# Mutating a minibinder against an HNH nuclease domain-containing protein

A phenylalanine on a target helix lies at the middle of this binding site, with nonpolar and charged neighbors around it. The target is an HNH nuclease domain-containing protein from Cupriavidus taiwanensis, possibly a single domain of it.

Target sequence: MSSQKFSAAQREAIYKAHNGKCVYTRQLLDLASFHIDHVVPEELADDQTALEEVKRKLNLDEKFDLFGYANLLLATPGANMQKGSRVFNPDDCRFYLGIAEAKKPDVLGHLRVIAS

Starting 94-residue minibinder: ERERESERERERERERFEKLAEELMKLGKFTPSGLAKLFVKEANTSESIRGFLEAVFGDDAAAIKQFLKFLVDNGLISPDELAYKVIKEVLDEQ

Structure prediction before any mutation:
């Protein structure tokens, strides 16, 4: 369960960059009912030992931002609850992180348009 | 005629993979690994490869690129010249 807060502009930008679709089910999401999912679980912010182990297993940069757009995807509430605080196996994690990283410029671009 | 027949074949393949993807979802196997196994087993022609990618990822180039990378990084596609050419063509189009 995420404690990270997102502005309306952030939610819209992430939604648009990800084409409004759940990454886990490919279902088109209602803007009113989607969740933003952390690929590497947000809960690891409170367990530095576990976070460093996950970073090591995934070969993530020491500068990896647990709360950055490169760790964020769209999900249905059901898929997000089913995932919970689990960490996917490394290959699946890299797949999902790769998608989020590739979408990050689009998120930033949408934020610029919304702010203007 | 030939173009219409090829397009019909692509559409049949897309519909086939849409149904197979739904079955993976019901089984809890709509994951990169589950999709990769399906792709390796069932997507062996130009039409079926395109049908699979369209059915599963639509026009989401980022997701397609990451999926093809997943296949290569996990050794699920032989790096033979034919398989490599297909991967390169898809990546270069994006």
């Amino acid at each position: 369960m995420s404690s990270q807060k997102f502005s309306a502009a952030q939610r819209e930008a992430i939604y648009k960059a990800h084409n409004g679709k759940c990454v886990y089910t490919r279902q088109l999401l209602d803007l009113a009912s989607f969740h933003i999912d952390h690929v590497v679980p947000e809960e690891l912010a409170d367990d530095q030992t576990a976070l460093e182990e996950v970073k090591r297993k995934l070969n993530l940069d020491e500068k990896f931002d647990l709360f950055g757009y490169a760790n964020l995807l769209l999900a249905t509430p059901g898929a997000n609850m089913q995932k919970g605080s689990r960490v996917f196996n490394p290959d699946d994690c890299r797949f999902y992180l790769g998608i989020a990283e590739a979408k990050k410029p689009d998120v930033l671009g949408h934020l610029r348009v919304i702010a203007s | 005629e030939r173009e219409r027949e090829s397009e019909r074949e692509r559409e049949r393949e897309r519909e086939r993979f849409e149904k197979l993807a739904e079955e993976l979802m019901k089984l809890g196997k709509f994951t990169p690994s589950g999709l990769a196994k399906l792709f390796v087993k069932e997507a062996n022609t130009s039409e079926s490869i395109r049908g699979f990618l369209e059915a599963v990822f639509g026009d989401d180039a980022a997701a397609i690129k990451q999926f093809l990378k997943f296949l290569v990084d996990n050794g699920l596609i032989s790096p033979d010249e034919l398989a490599y050419k297909v991967i390169k063509e898809v990546l270069d189009e994006q």

All structures are models, and every effect on binding is a computed estimate that no experiment has tested.

At the start, binder P32 on helix 2 and Q66, F67 and F70 on helix 4 surround target F95. In the binder's loops, F30 rests against target Y24 and R26, and D60 forms salt bridges with target R26 and K103. Each candidate is made from, and compared with, the template, meaning the best design so far. Mutations always refer to the binder.

## 1. D60S+F70Y

D60 pairs with target R26 and K103, while F70 lies against target D91 and F95. The candidate is a much poorer predicted binder. It has no reliable pose, so the lost charge and the added hydroxyl both remain possible causes.

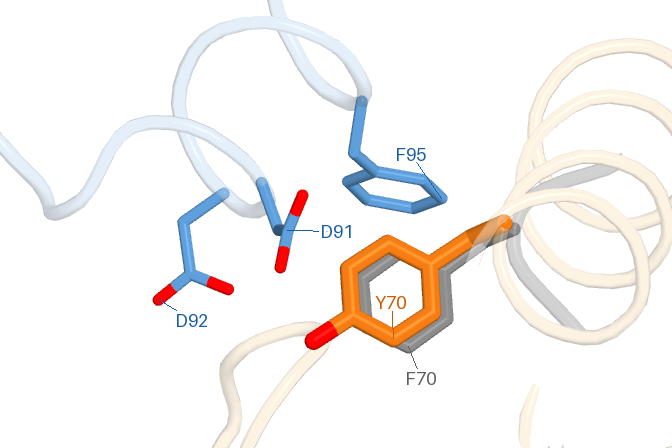
F70Y near target D91, D92 and F95, with the old side chain gray, the new one orange and target residues blue. These views use one predicted model apiece and draw its polar contacts as dashes; a bond that most other predictions lack is treated as absent in the text.

## 2. Q66N+F67V

Q66 spans target F95, G98 and I99, and F67 also meets F95. Shortening both gives a far poorer predicted binder. Its placement is uncertain, but smaller side chains may leave the target's ring less well covered.

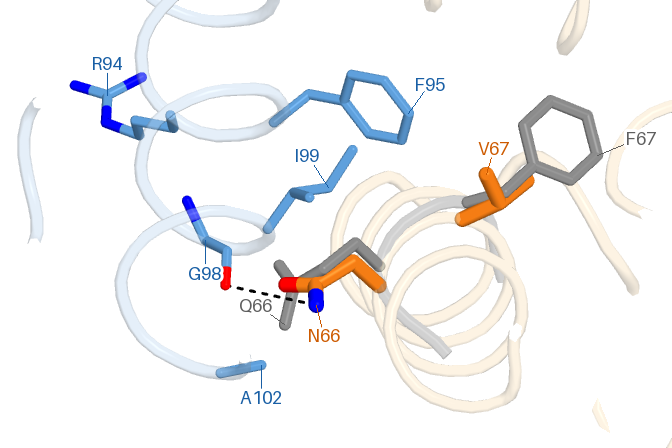
Q66N+F67V beside target R94, F95, G98, I99 and A102.

## 3. P32A+F70Y

P32 nestles among target D92, F95 and Y96, and F70 touches target D91 and F95. This is a poorer predicted binder. A32 keeps only target F95 and Y70 only target D91, so thinner packing at either position could be responsible.

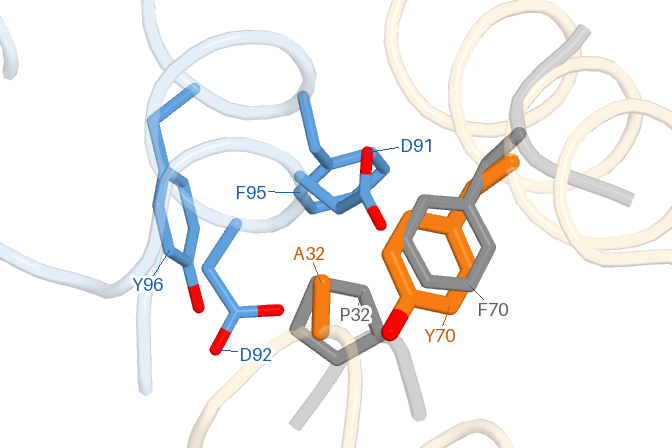
P32A+F70Y with target D91, D92, F95 and Y96.

## 4. P32K+F70R

Positive side chains replace P32 and F70, both in contact with target F95. The result is a much poorer predicted binder, with no dependable pose. Although target D91 and D92 are acidic, long charged groups probably fit badly beside the ring.

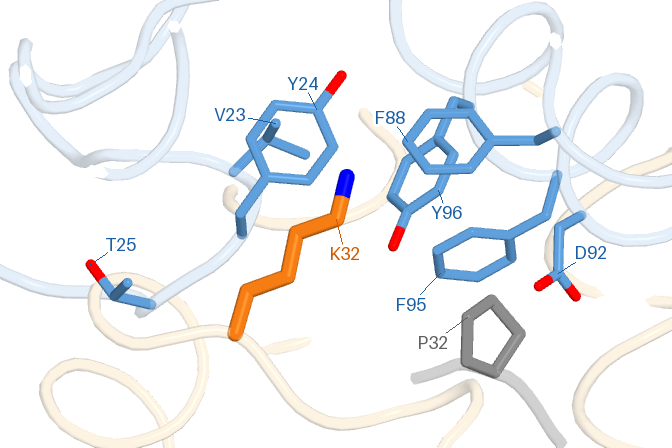
P32K laid onto the template's pose, near target Y24, D92, F95 and Y96.

## 5. D60N+A62I

D60 bridges to target R26 and K103, whereas A62 only grazes target I99, A102 and K103. The pair makes a poorer predicted binder. I62 settles against those same neighbors, but N60 holds no lasting contact. The added packing may not repay the lost salt bridges here.

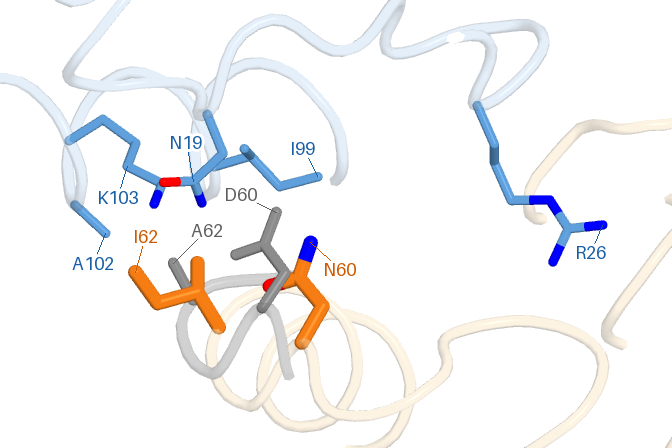
D60N+A62I among target N19, R26, I99, A102 and K103.

## 6. M25L+D60Q

Binder M25 brushes target T25, and D60 pairs with target R26 and K103. A far poorer predicted binder results. L25 only skims target Y24 and T25, and Q60 scarcely reaches target R26. Losing the charge without gaining firm contacts is a plausible cause.

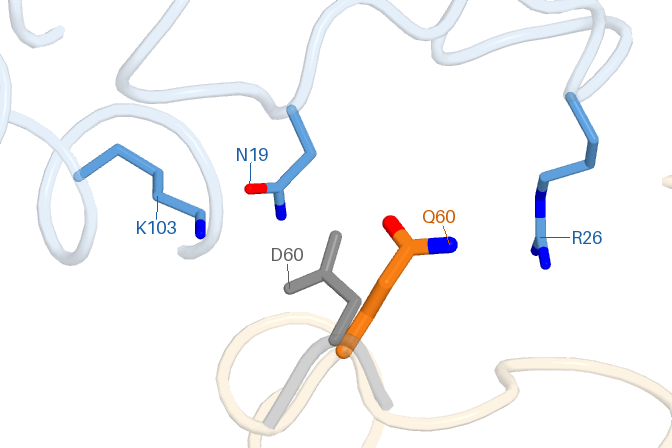
D60Q near target N19, R26 and K103.

## 7. P32R+F70K

P32 contacts target D92, F95 and Y96, while F70 covers target D91 and F95. The candidate is a much poorer predicted binder and cannot be placed reliably. As in candidate 4, flexible cations seem a poor substitute for nonpolar rings.

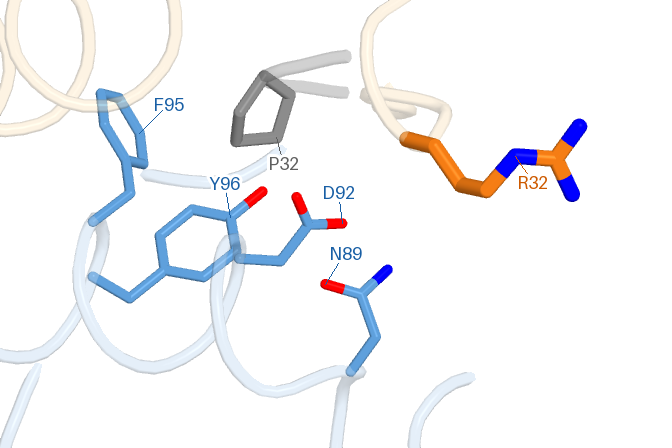
P32R laid onto the template's pose, beside target N89, D92, F95 and Y96.

## 8. A21F+G58D

Neither A21 on helix 1 nor G58 in a loop has a stable contact with the target. This candidate is a much better predicted binder and becomes the template, carrying both mutations forward.

D58 forms a salt bridge with target K21, and binder F30 gains contact with target T25. Binder F21 still makes no consistent target contact. An acid meeting a lysine on the target's loop is the most visible explanation, though the new ring may contribute by altering packing within the binder.

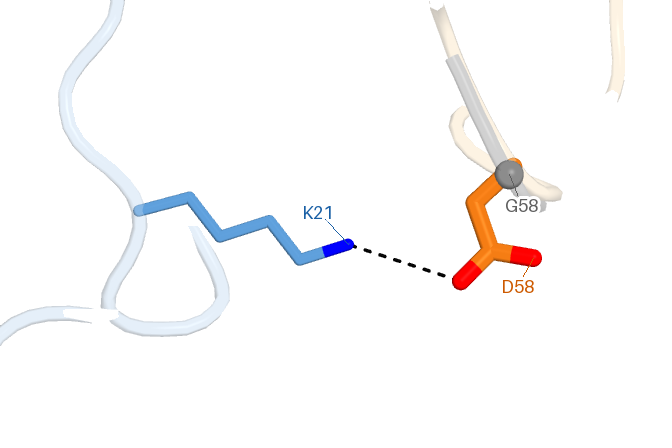
G58D beside target K21.

## 9. M25F+P32W

In the new template, M25 rests on target T25, and P32 still meets target D92, F95 and Y96. Enlarging both yields a far poorer predicted binder. No trustworthy pose emerges; tryptophan may be too large for the space proline occupies.

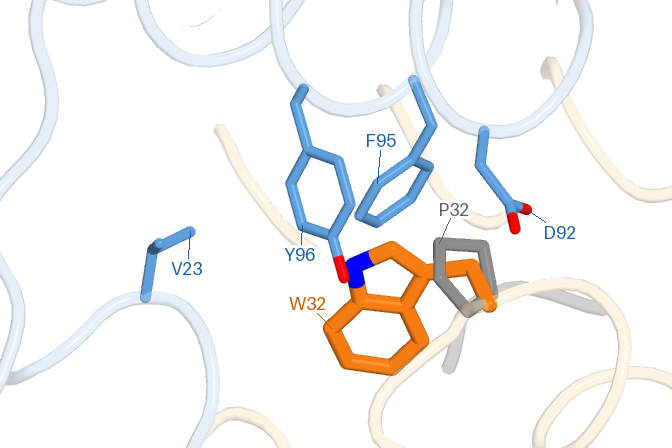
P32W with target V23, D92, F95 and Y96.

## 10. T31V+A62W

T31 lightly touches target D92 and Y96, and A62 now sits against target K103. The candidate is a much poorer predicted binder. Its pose is unresolved, so crowding by tryptophan and loss of the threonine hydroxyl are only guesses at the cause.

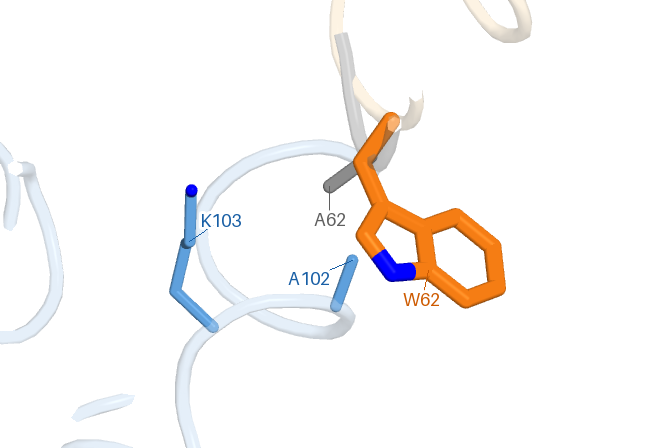
A62W next to target A102 and K103.

## 11. F57V+A62G

F57 on helix 3 contacts target F95, and A62 contacts target K103. Trimming them produces a far poorer predicted binder. V57 leaves F95 and merely grazes target R26, while G62 has no steady partner. Lost packing is the likely cost, and glycine may also loosen helix 4.

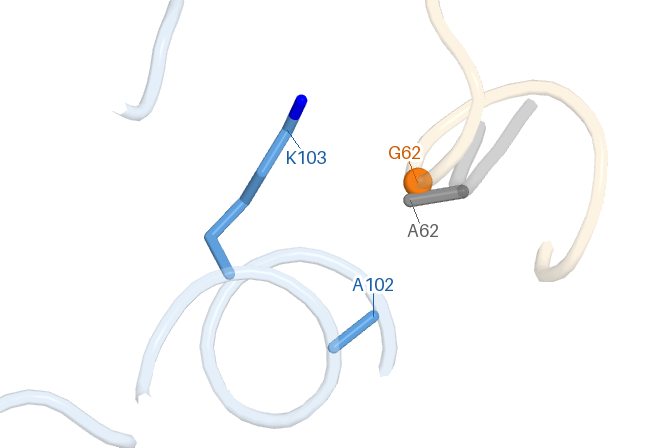
A62G near target A102 and K103.

## 12. S6R+M25I

On helix 1, S6 has no regular target contact and M25 leans on target T25. As a predicted binder, the candidate is about level with the template, which stays. R6 finds no partner, I25 only brushes T25, and binder D60 loses its bridge to target R26, suggesting that this bridge is dispensable here.

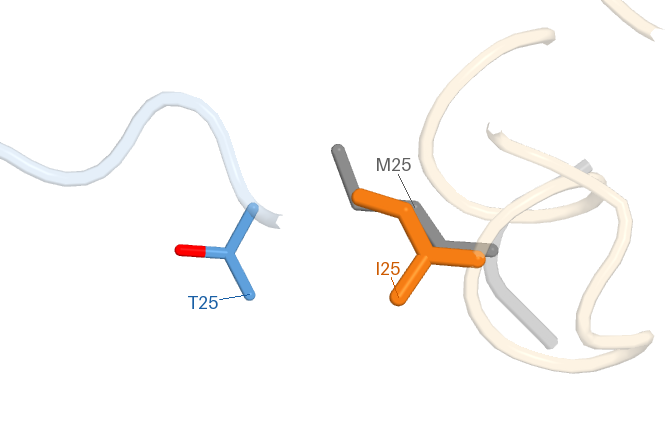
M25I beside target T25.

## 13. F57M+Q66N

F57 and Q66 both touch target F95, with Q66 extending to target G98 and I99. This is a much poorer predicted binder, without a reliable pose. Asparagine may be too short at position 66, although here, as in candidate 2, a binder phenylalanine is lost too.

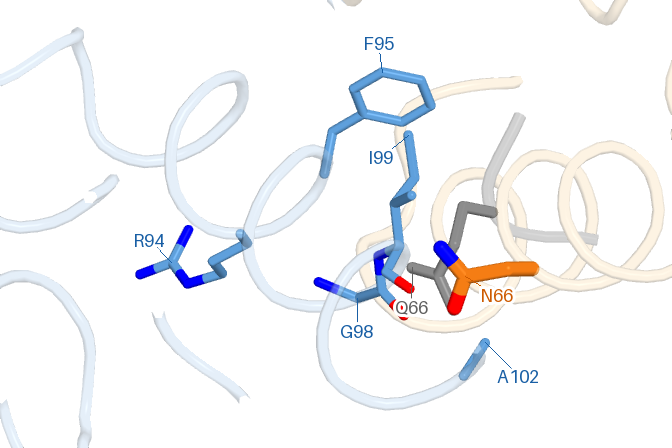
Q66N with target R94, F95, G98, I99 and A102.

## 14. P32K+A63I

P32 sits against target D92, F95 and Y96, while A63 now only skims target F95 and I99. Together the mutations give a far poorer predicted binder. The complex is too uncertain to read, but extra bulk at either position could hold the surfaces apart.

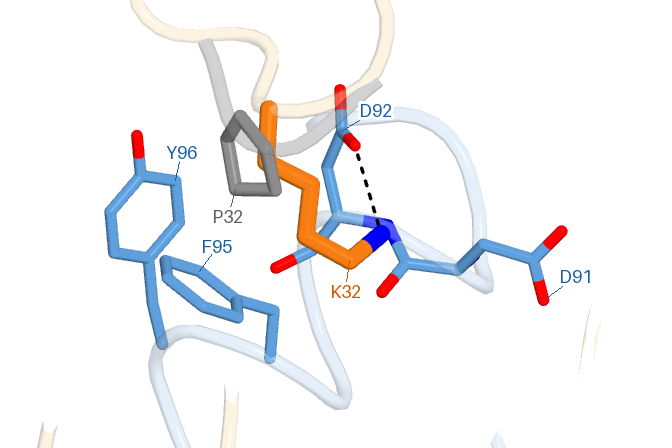
P32K near target D91, D92, F95 and Y96.

## 15. D60S+Q66E

D60 pairs with target R26 and K103, and Q66 lies along target F95, G98 and I99. The outcome is a much poorer predicted binder. S60 only grazes K103, E66 keeps the glutamine's neighbors, and binder F70 loses target F95. Lost salt bridges and a charge placed on a nonpolar patch may both contribute.

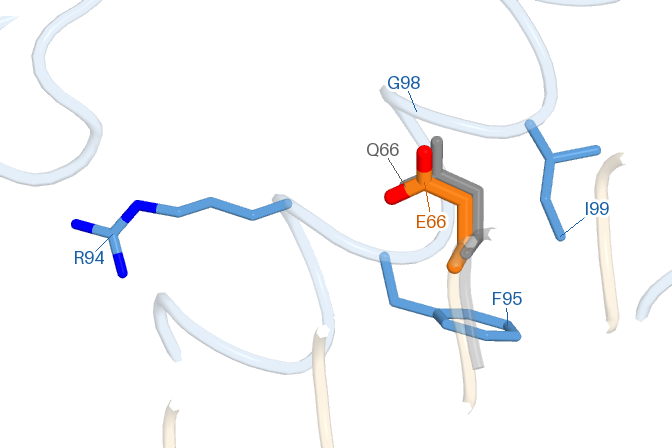
Q66E against target R94, F95, G98 and I99.

## 16. D60N+F70L

D60 bridges to target R26 and K103, and F70 meets target D91 and F95. The candidate is a comparable predicted binder, and the template is kept.

N60 hardly reaches K103, while L70 holds F95. Binder F21 gains target R26 and binder A62 gains target I99, as binder F30 loses target T25 and R26. The shifted packing may offset the missing salt bridges, so the charge at position 60 is not always required.

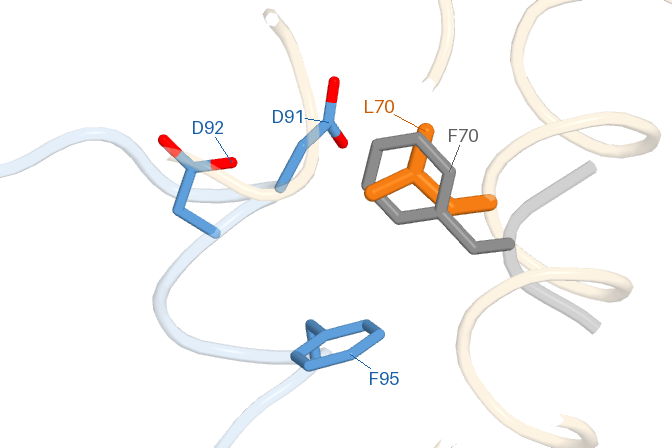
F70L beside target D91, D92 and F95.

## 17. F30L+Q66F

F30 rests on target T25 and R26, and Q66 on target F95, G98 and I99. The result is neither a better nor a poorer predicted binder, and is not carried forward.

L30 retains T25, F66 covers the same patch as glutamine, and binder F21 picks up target T25 and R26. Binder S33 and V56 lose backbone hydrogen bonds to target D92 and R26, respectively, and binder F57 leaves target F95. Gains and losses plausibly cancel.

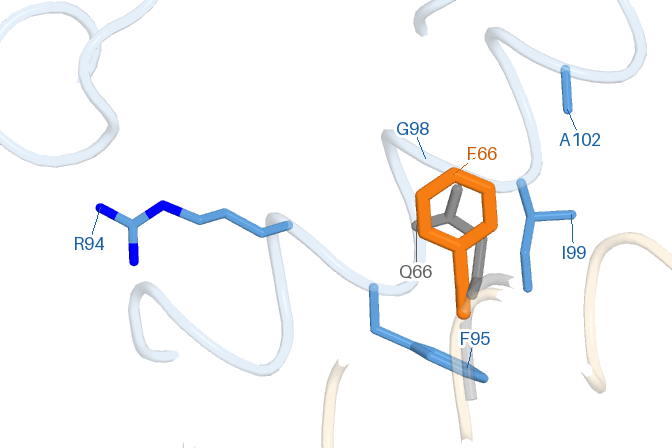
Q66F with target R94, F95, G98, I99 and A102.

## 18. P32E+F70Y

P32 touches target D92, F95 and Y96, and F70 touches target D91 and F95. This pair makes a far poorer predicted binder, with no settled pose. Glutamate may be repelled by target D92, although the tyrosine could share the blame.

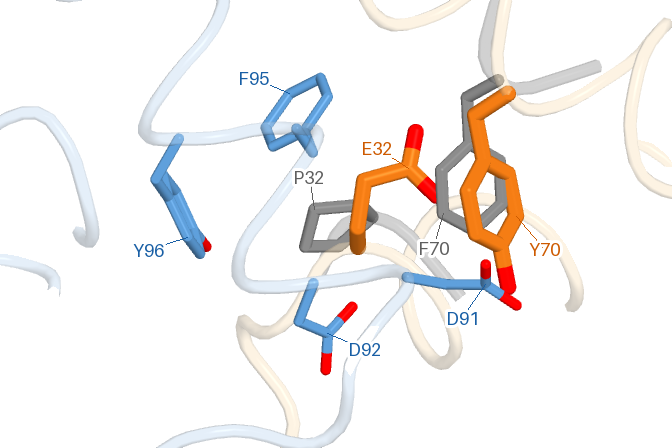
P32E+F70Y among target D91, D92, F95 and Y96.

## 19. M25I+F30N

M25 contacts target T25, and F30 lies on target T25 and R26. The candidate is a better predicted binder and becomes the template.

N30 hydrogen-bonds to the backbone of target Y24, and I25 sits against T25. Binder F21 now covers target T25 and R26, and D58 adds packing against target K21. Binder S33 and V56 lose their hydrogen bonds to target D92 and R26. Because M25I also appears in the neutral candidate 12, F30N is the likelier contributor, though it is never tested alone. A small amide may satisfy the target's loop backbone while leaving room for F21.

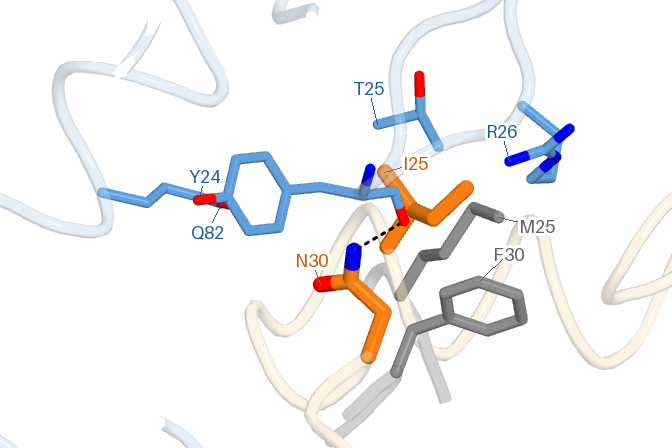
M25I+F30N near target Y24, T25, R26 and Q82.

## The final design

Candidate 19 is the best overall. It carries A21F+M25I+F30N+G58D and is a much better predicted binder than the starting design, with a confidently modeled interface.

Final sequence: ERERESERERERERERFEKLFEELIKLGKNTPSGLAKLFVKEANTSESIRGFLEAVFDDDAAAIKQFLKFLVDNGLISPDELAYKVIKEVLDEQ

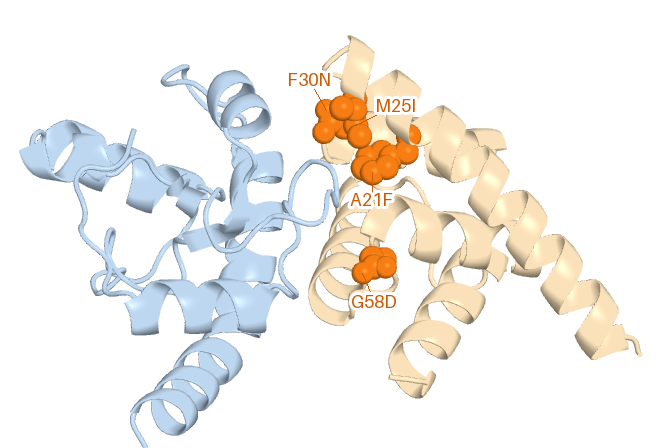
The whole final complex, with the target pale blue, the binder pale orange and side chains that differ from the start as orange spheres.

## What this target wants from a binder

The predictions favor a close, uncharged shell around target F95, supplied by binder P32, F57, Q66 and F67, with F70 alongside at target D91 and a small A62 against target I99. Phenylalanine at binder position 66 and leucine at 70 appear tolerated. Since mutations come in pairs, each preference is an inference.

Along the target's loop, the models favor an aromatic F21 over target T25 and R26, a nonpolar I25 against T25, and a small polar N30 bonding to the backbone of target Y24. Acids suit the target's lysines: binder D58 pairs with K21, and binder D60 pairs with K103 while hydrogen-bonding to target N19. Most candidates lacking D60 fare worse, though one holds level.

The predictions argue against replacing binder P32, especially with a charged or bulky residue. They also disfavor shrinking F57 or F67, shortening or charging Q66, and putting tyrosine or a positive side chain at position 70. In these models, charge works best opposite the target's lysines and away from the packing around F95.